# Side-chain swaps in a minibinder against a Priestia megaterium NUDIX hydrolase

The binder covers a surface of the Priestia megaterium NUDIX hydrolase formed mainly by β-strands and adjoining loops, where aromatic and aliphatic side chains lie among charged ones. It is a helical minibinder of 82 residues. All structures here are computed, and every binding outcome is inferred from them rather than measured.

Target sequence: MQGKTMITKVMAYITRFNGHHTELLVYKHKDYPEAGVQVPAGTVEEGETIEEALYREIKEESGLMEFLSVTKLKTYVYHHEGKSQYHERHVFHLEIKEEPAERWEYKVNSKGEDAGLIFSYYWALFKLFPN

Starting binder: QSDEDLSEEEKKERDKELNVFVDKLFENFKSVAKGGGEDFVEEDIELPFDLFYLLAKRYGVPKEVIEKARKIFEGLVEEYRR

Predicted structure:
């Protein structure tokens, strides 16, 4: 890793609990369905802490701002073959405080590669065995 | 719903259901969300269980069930990497 570019990334698994089931917030690109199902994620900018970047990316990509809890799940490094970079990924769980719509579209409000894309959000069931 | 509250027949049925559950969690990983438009990387393979583990502890899944699920998941990961 010394002498190589290291990019620090954040990734957010946002859940809600409806009293019976846990659901995970996911999105698809409206205009690029081949990109698959994704969660909010992005690059930590110069001058930001990891948590500042986490909240900024979530807001820019979904509009969500209020959470009941935030917990680190994992940090790991991998080599991104396509960009010849090392990525340090910080993955978080967040429990949502807001009550957004069951589905919504959000126009990404950032200056990065995702600027102007439309993310179609929905809740995917994430069962916790047998409760 | 810990082991000490279950008959042997009940434990067998729960363990069978647990295997099916963990198999589905592992099998569905690539269809669950990935971050930032990036392709799946091998380091992502544990994320579904990491999320399950956090939430299962938070919402009161018995410790014994969680640990059995971990062993099942670890076995699946090991088979995947062979």
């Amino acid at each position: 890793m010394q002498g190589k570019t290291m990019i620090t990334k954040v990734m957010a698994y946002i859940t809600r609990f409806n009293g019976h089931h846990t659901e995970l917030l996911v999105y698809k690109h409206k205009d690029y369905p081949e990109a698959g199902v994704q969660v909010p994620a992005g690059t930590v900018e110069e001058g930001e802490t990891i948590e500042e970047a986490l909240y900024r990316e979530i807001k820019e990509e979904s509009g969500l701002m209020e959470f009941l809890s935030v917990t680190k799940l994992k940090t790991y490094v991998y080599h991104h073959e396509g960009k010849s970079q090392y990525h340090e990924r910080h993955v978080f769980h967040l429990e949502i405080k807001e009550e957004p719509a069951e589905r919504w579209e959000y126009k990404v409000n950032s200056k990065g590669e995702d600027a102007g894309l439309i993310f179609s959000y929905y809740w995917a069931l994430f069962k916790l065995f047998p409760n | 719903q810990s082991d000490e509250d279950l008959s042997e027949e009940e434990k067998k049925e729960r363990d069978k259901e647990l295997n099916v559950f963990v198999d589905k969690l592992f099998e569905n990983f690539k269809s669950v969300a990935k971050g930032g438009g990036e392709d799946f990387v091998e380091e992502d393979i544990e994320l579904p269980f990491d999320l399950f583990y956090l939430l299962a502890k938070r919402y009161g899944v018995p410790k014994e069930v969680i640990e059995k699920a971990r062993k099942i998941f670890e076995g699946l990961v090991e088979e995947y990497r062979r």

At the start, the binder's second helix lays L47, L51, F52, L54 and L55 across a patch that includes target Y13, L73, V91, H93, F126 and L128. Flanking salt bridges reach target K74, R89 and E95. Each variant is built on, and compared with, the best design so far, called the reference. Swaps always refer to binder residues.

## A33I/L54G/Y59R

With A33I/L54G/Y59R, the binder is likely poorer than the reference, and the swaps are dropped. Glycine removes the side chain that rested on target T71, L73 and H93, and generally destabilizes helices. R59 still lies against target F17 and L128 but trades a hydrogen bond to E95 for one to T22, while I33 finds no consistent partner. Lost packing at 54 is a plausible, though unisolated, cause.

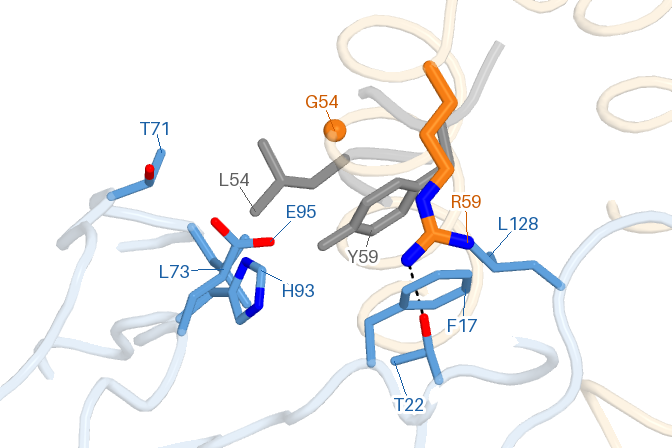
Y59R and L54G near target F17, T22, L73, H93 and E95, with old side chains gray, new ones orange and target residues blue. Each close-up shows one of several predicted models, with close polar atoms joined by dashes; the text goes by what most predictions agree on, which may be fewer bonds.

## F21L/E43N/D44N/L51I

Introduced into the reference, F21L/E43N/D44N/L51I produces a predicted loss in binding. Neutral N44 gives up the salt bridge to target R89 and the hydrogen bond to Y76, and N43 keeps Y78 but leaves Y76. I51 touches target Y13 and V91, no longer reaching L73, H93 or F126, and L21 moves from K127 and F129 to F126. The whole pose shifts, so no single swap can be blamed.

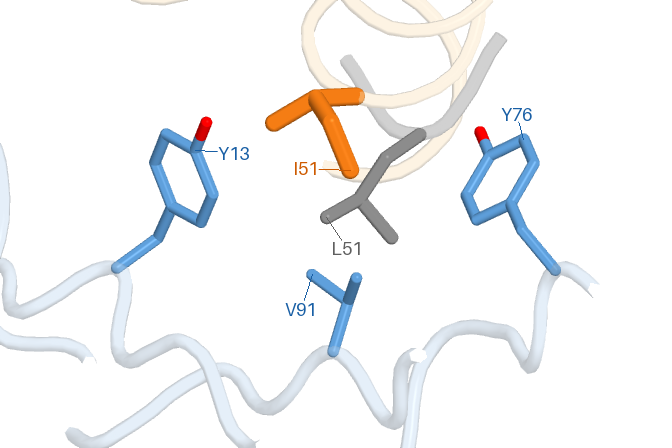
L51I near target Y13, Y76 and V91, with the old binder laid onto the new pose.

## Q1M/V32I/F52Y

The computed result of Q1M/V32I/F52Y is improved binding, and this variant becomes the reference. Y52 preserves the ring packing on target F126 and L128, and its hydroxyl permits a new hydrogen bond to the L128 backbone. In the first helix, I32 settles on target V26 and V37, where valine only grazed the surface. Position 1 makes no lasting contact either way. Both interface changes could contribute.

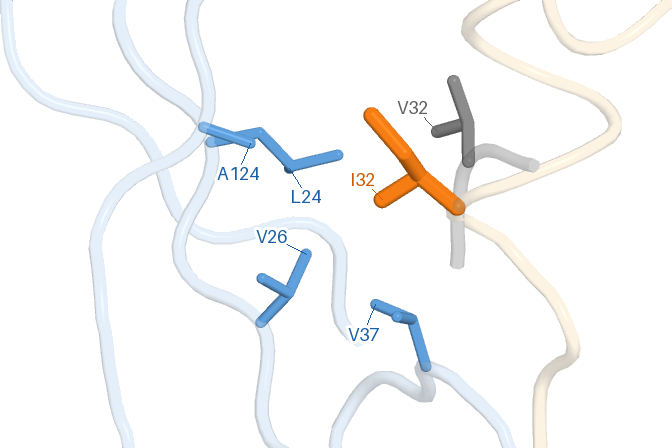
V32I beside target L24, V26, V37 and A124.

## L54R

For L54R, predicted binding is lower, and leucine stays. Arginine hydrogen-bonds to target T71 and H93 but loses L73, and neighbouring binder R58 loses its hydrogen bond to target S69. The new polar contacts apparently fail to repay the lost nonpolar packing, consistent with the earlier glycine variant.

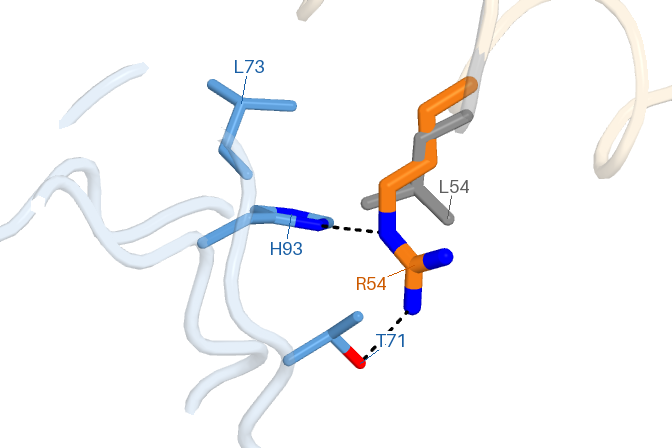
L54R beside target T71, L73 and H93.

## A33V/D44S/L47M

A33V/D44S/L47M likely makes a poorer binder than the reference and is not retained. S44 still touches target Y76 but has neither the hydrogen bond to it nor the salt bridge to R89. M47 exchanges target Y76 for Y13 and L73, while V33 remains marginal. Both variants that neutralize D44 fare worse, suggesting that its charge matters, although each carries other swaps.

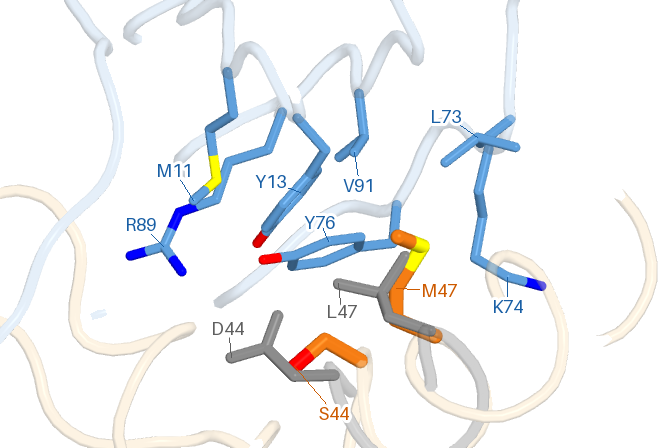
L47M and D44S among target Y13, L73, K74, Y76, R89 and V91.

## G37P/E38P/Y52N/L54R

Adding G37P/E38P/Y52N/L54R to the reference produces a large predicted loss. No reliable pose emerges, so only the former contacts can be described. Binder E38 had bonded to target Y78, H80 and R89, and Y52 had covered F126 and L128. Removing these side chains, constraining the loop with consecutive prolines and repeating the unfavorable L54R could all contribute.

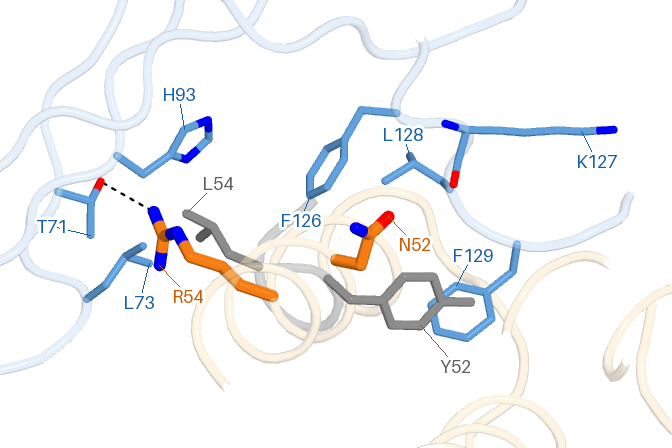
L54R and Y52N with target T71, L73, H93, F126 and L128.

## I32F/P48R/L55Y

The modelled result of I32F/P48R/L55Y is much poorer binding, despite added contacts. F32 extends to target L24 and A124, R48 hydrogen-bonds to Y13, and Y55 hydrogen-bonds to T15, H93 and E95. However, binder positions 55 and 25 both lose target F126. The larger side chains may disturb the fit, and polar groups pay a price for shedding water. The reference stands.

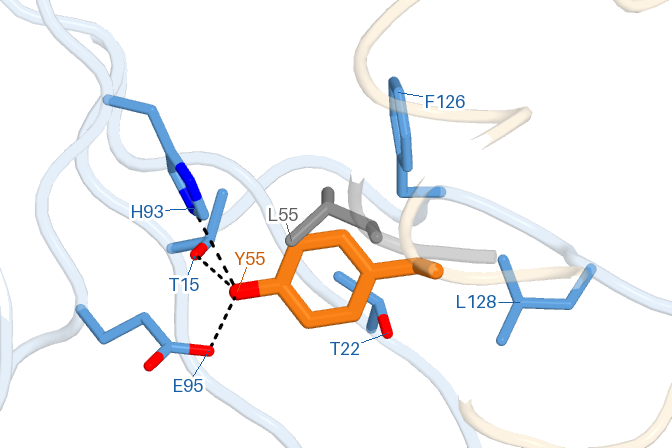
L55Y among target T15, T22, H93, E95, F126 and L128.

## A33S

For A33S, predicted binding is steady, and alanine is kept. Alanine only brushed target Y13, whereas S33 forms a backbone-to-backbone hydrogen bond with V37. Binder K34 meets target M11 but also nears the like-charged R89. These small changes may offset one another.

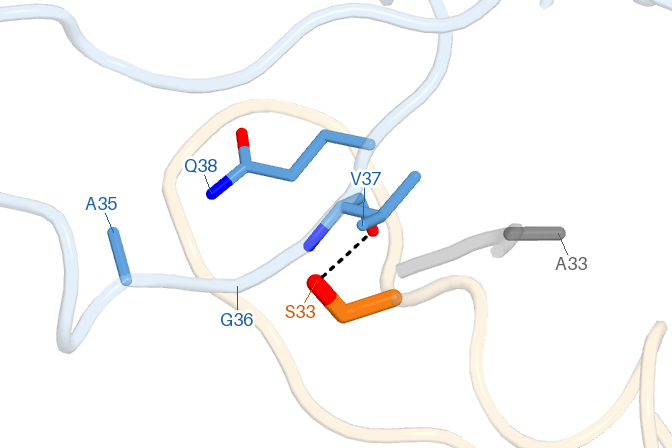
A33S near target A35, G36, V37 and Q38, with the old binder laid onto the new pose.

## F21Y/E38I/V41I

With F21Y/E38I/V41I, the binder is likely weaker than the reference, which is unchanged. Y21 gains a hydrogen bond to the target K127 backbone but leaves L128 and P130. I38 merely touches target R89, whereas glutamate formed a salt bridge with it and hydrogen-bonded to Y78 and H80. I41 adds target Y76. The losses at 21 and 38 may outweigh the additions.

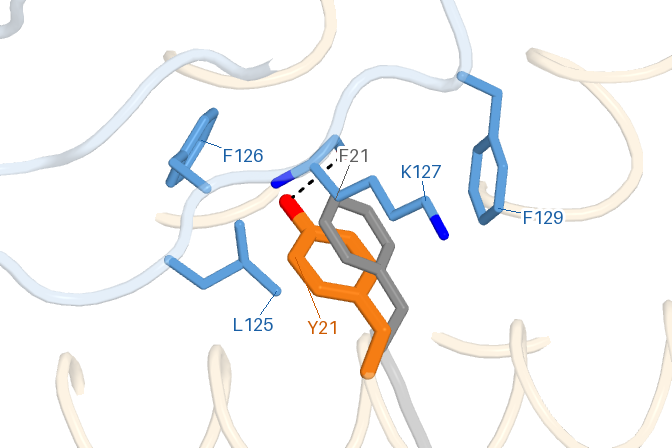
F21Y near target L125, F126, K127 and F129, with the old binder laid onto the new pose.

## L47A

Introduced alone, L47A produces a predicted loss in binding and is set aside. Leucine spanned target K74, Y76 and V91, but alanine reaches only V91. Binder I32 also loses target V26 and V37. In this background, the short side chain probably leaves the interface underfilled.

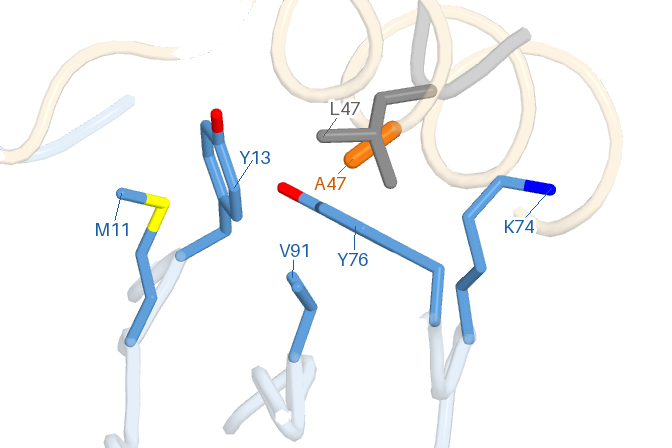
L47A beside target Y13, K74, Y76 and V91.

## I32V

I32V leaves computed binding essentially unaffected, and the reference keeps isoleucine. Valine now touches the same target residues, V26 and V37. Because this reversal costs little, the earlier gain more plausibly comes from F52Y, though that swap is never separated from Q1M.

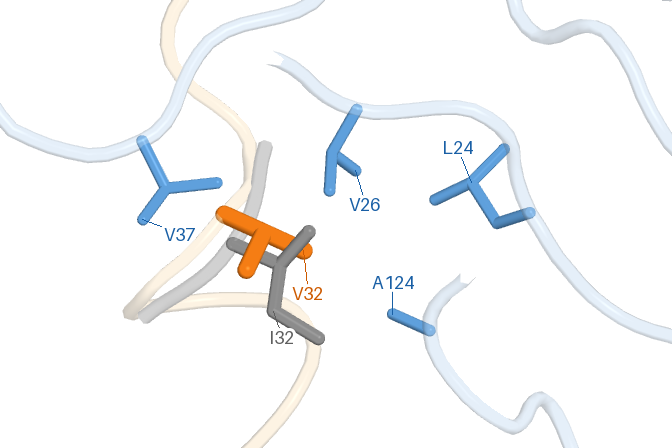
I32V beside target L24, V26, V37 and A124.

## L51A/R58A/G60K

For L51A/R58A/G60K, predicted binding is far lower, and the complex cannot be placed with confidence. Binder L51 had bridged target Y13, L73, H93 and F126, while R58 had bonded to S69 and E95. Alanine can replace neither role. G60 scarcely met the target, but lysine might strain its loop. The individual costs are unresolved, and all three swaps are dropped.

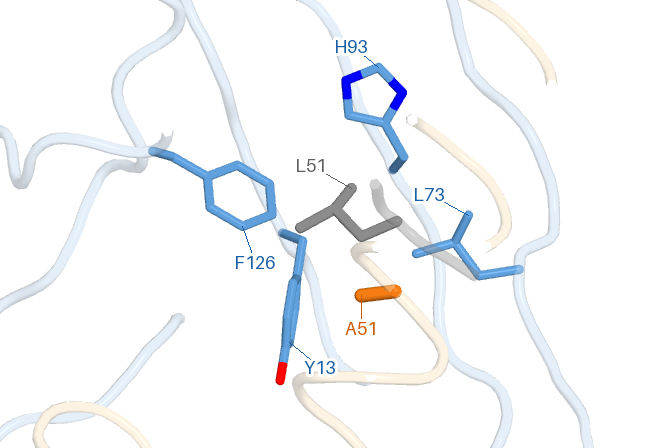
L51A with target Y13, L73, H93 and F126.

## Y59V

Y59V likely gives a poorer binder than the reference, so tyrosine remains. Valine touches target L128 and F129 but loses F17, T22 and the hydrogen bond to E95. Tyrosine seems suited here because it combines a long nonpolar ring with a polar tip. The earlier arginine also lacked the E95 bond.

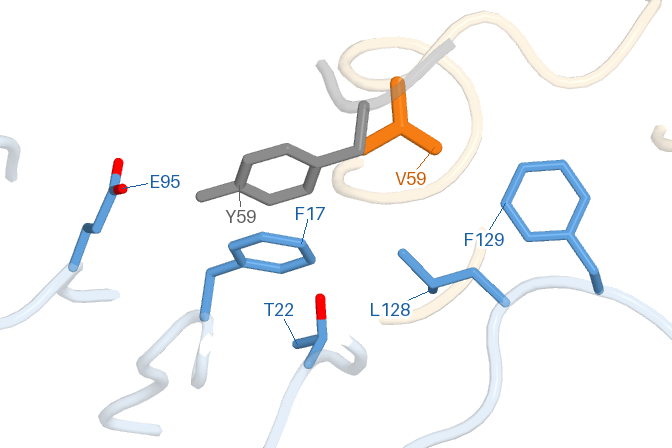
Y59V among target F17, T22, E95, L128 and F129.

## N28L

Introduced into the reference, N28L produces a predicted gain in binding and is carried forward. Asparagine had no stable partner, whereas leucine rests on target A124. Further along the first helix, binder R14 and E17 reach target P130, and E17 bonds to the N131 backbone. Some other contacts lapse, but a nonpolar side chain here may seat the helix better.

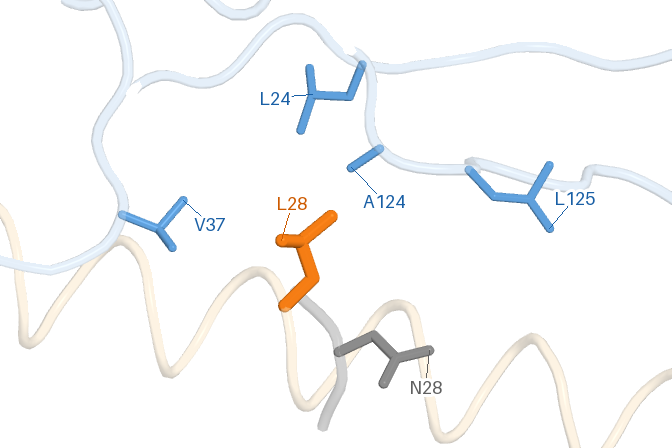
N28L near target L24, V37, A124 and L125.

## G36M/F40E/L47A/P48L

The computed result of G36M/F40E/L47A/P48L is improved binding, making this the new reference. M36 lies against target M11, Q38 and V39, where glycine made only glancing contact. F40 had no steady partner, but E40 packs on target Y76, Y78 and R89, with a hydrogen bond to Y78 and a salt bridge to R89.

A47 loses target V91 but keeps Y13 and K74, and L48 also meets Y13. Replacing proline may stabilize the second helix as well. Since L47A was unfavorable alone, its companions may compensate for it or change what the position needs. None can be credited individually.

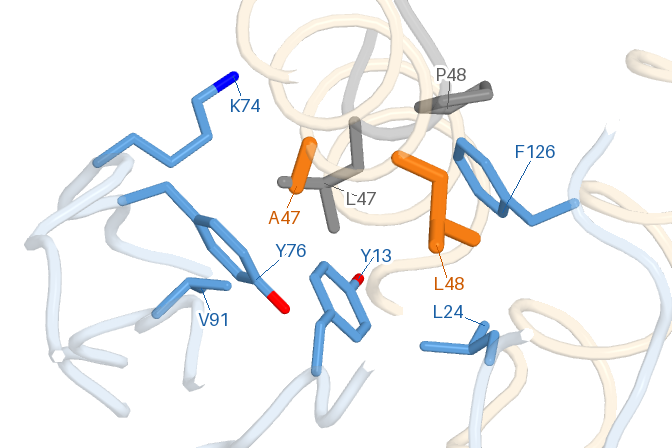
L47A and P48L near target Y13, K74, Y76, V91 and F126.

## G35T/E40V/A47W/Y59M

For G35T/E40V/A47W/Y59M, predicted binding is much lower, and the swaps are discarded. V40 loses the contacts with target Y76, Y78 and R89, M59 loses F17 and E95, and T35 touches Q38 without the former backbone hydrogen bond. W47 spreads across target M11, Y13, K74, Y76 and V91, but this extra coverage does not appear to offset the missing polar anchors.

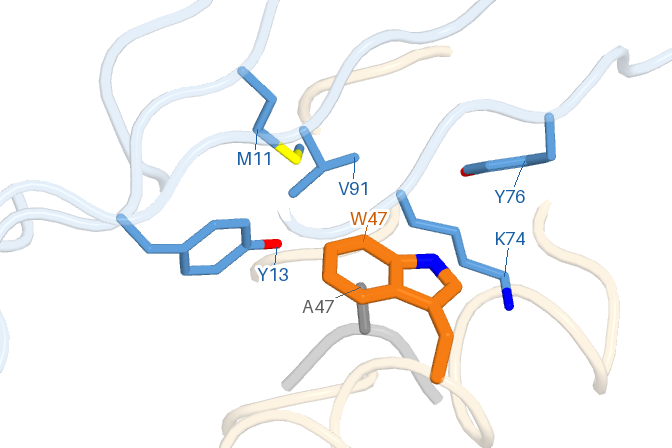
A47W among target M11, Y13, K74, Y76 and V91.

## A56F

With A56F, the binder is likely far poorer than the reference, and alanine is retained. Phenylalanine presses on target L128, which alanine only skimmed, while binder L18 and F21 lose target P130 and binder D39 loses Y78. The ring may displace nearby packing, but the contacts do not fully explain so large a drop.

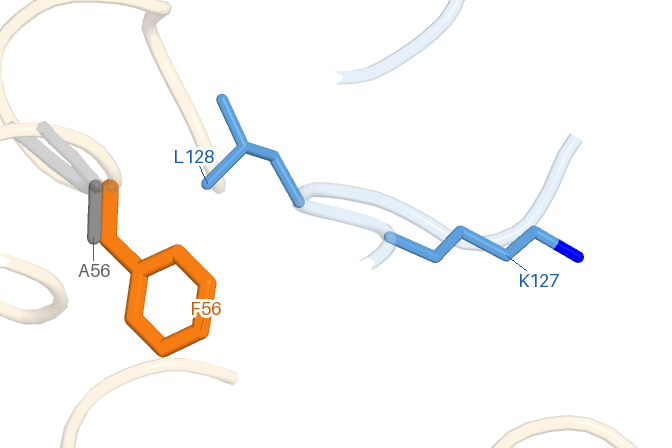
A56F beside target K127 and L128.

## The resulting design

The best design carries Q1M/N28L/V32I/G36M/F40E/L47A/P48L/F52Y. It is predicted to bind far better than the start, with a confidently modelled interface.

Final binder: MSDEDLSEEEKKERDKELNVFVDKLFELFKSIAKGMGEDEVEEDIEALFDLYYLLAKRYGVPKEVIEKARKIFEGLVEEYRR

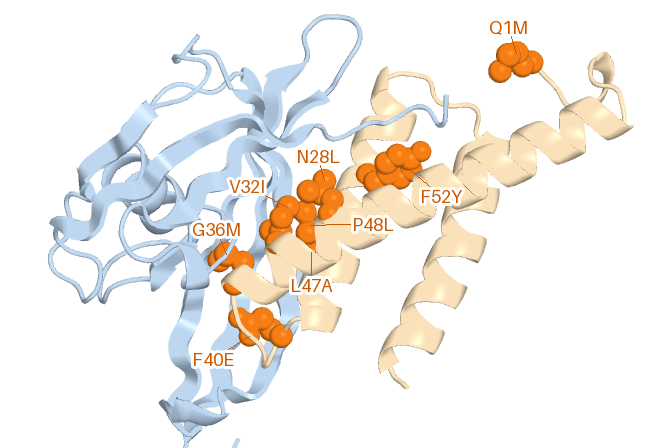
The whole final complex, with the target pale blue, the binder pale orange and side chains that differ from the start as orange spheres.

## What the predictions favor

The predictions favor a nonpolar core on the binder's second helix, with leucines at 51, 54 and 55 covering target Y13, L73, H93, F126 and L128. Tyrosine suits binder 52 and 59, where it packs while hydrogen-bonding to the target L128 backbone and E95, respectively. Around this core, the best design places acidic residues at 40 and 44 against target R89 and at 46 and 50 against K74, with R58 opposite target E95.

Elsewhere on the binder, leucine is favored at 28, although its contact with target A124 does not persist in the final model. F21 lies along target K127 to P130, and either valine or isoleucine serves at 32. M36, E40, A47 and L48 are supported only as a group.

The predictions disfavor arginine at binder 54, valine at 59, phenylalanine at 56 and shortening L47 on its own. Variants that neutralize D44 or trim L51 and R58 also fare worse, though always alongside other swaps. On this surface, extra hydrogen bonds or bulk tend not to help when they displace existing packing.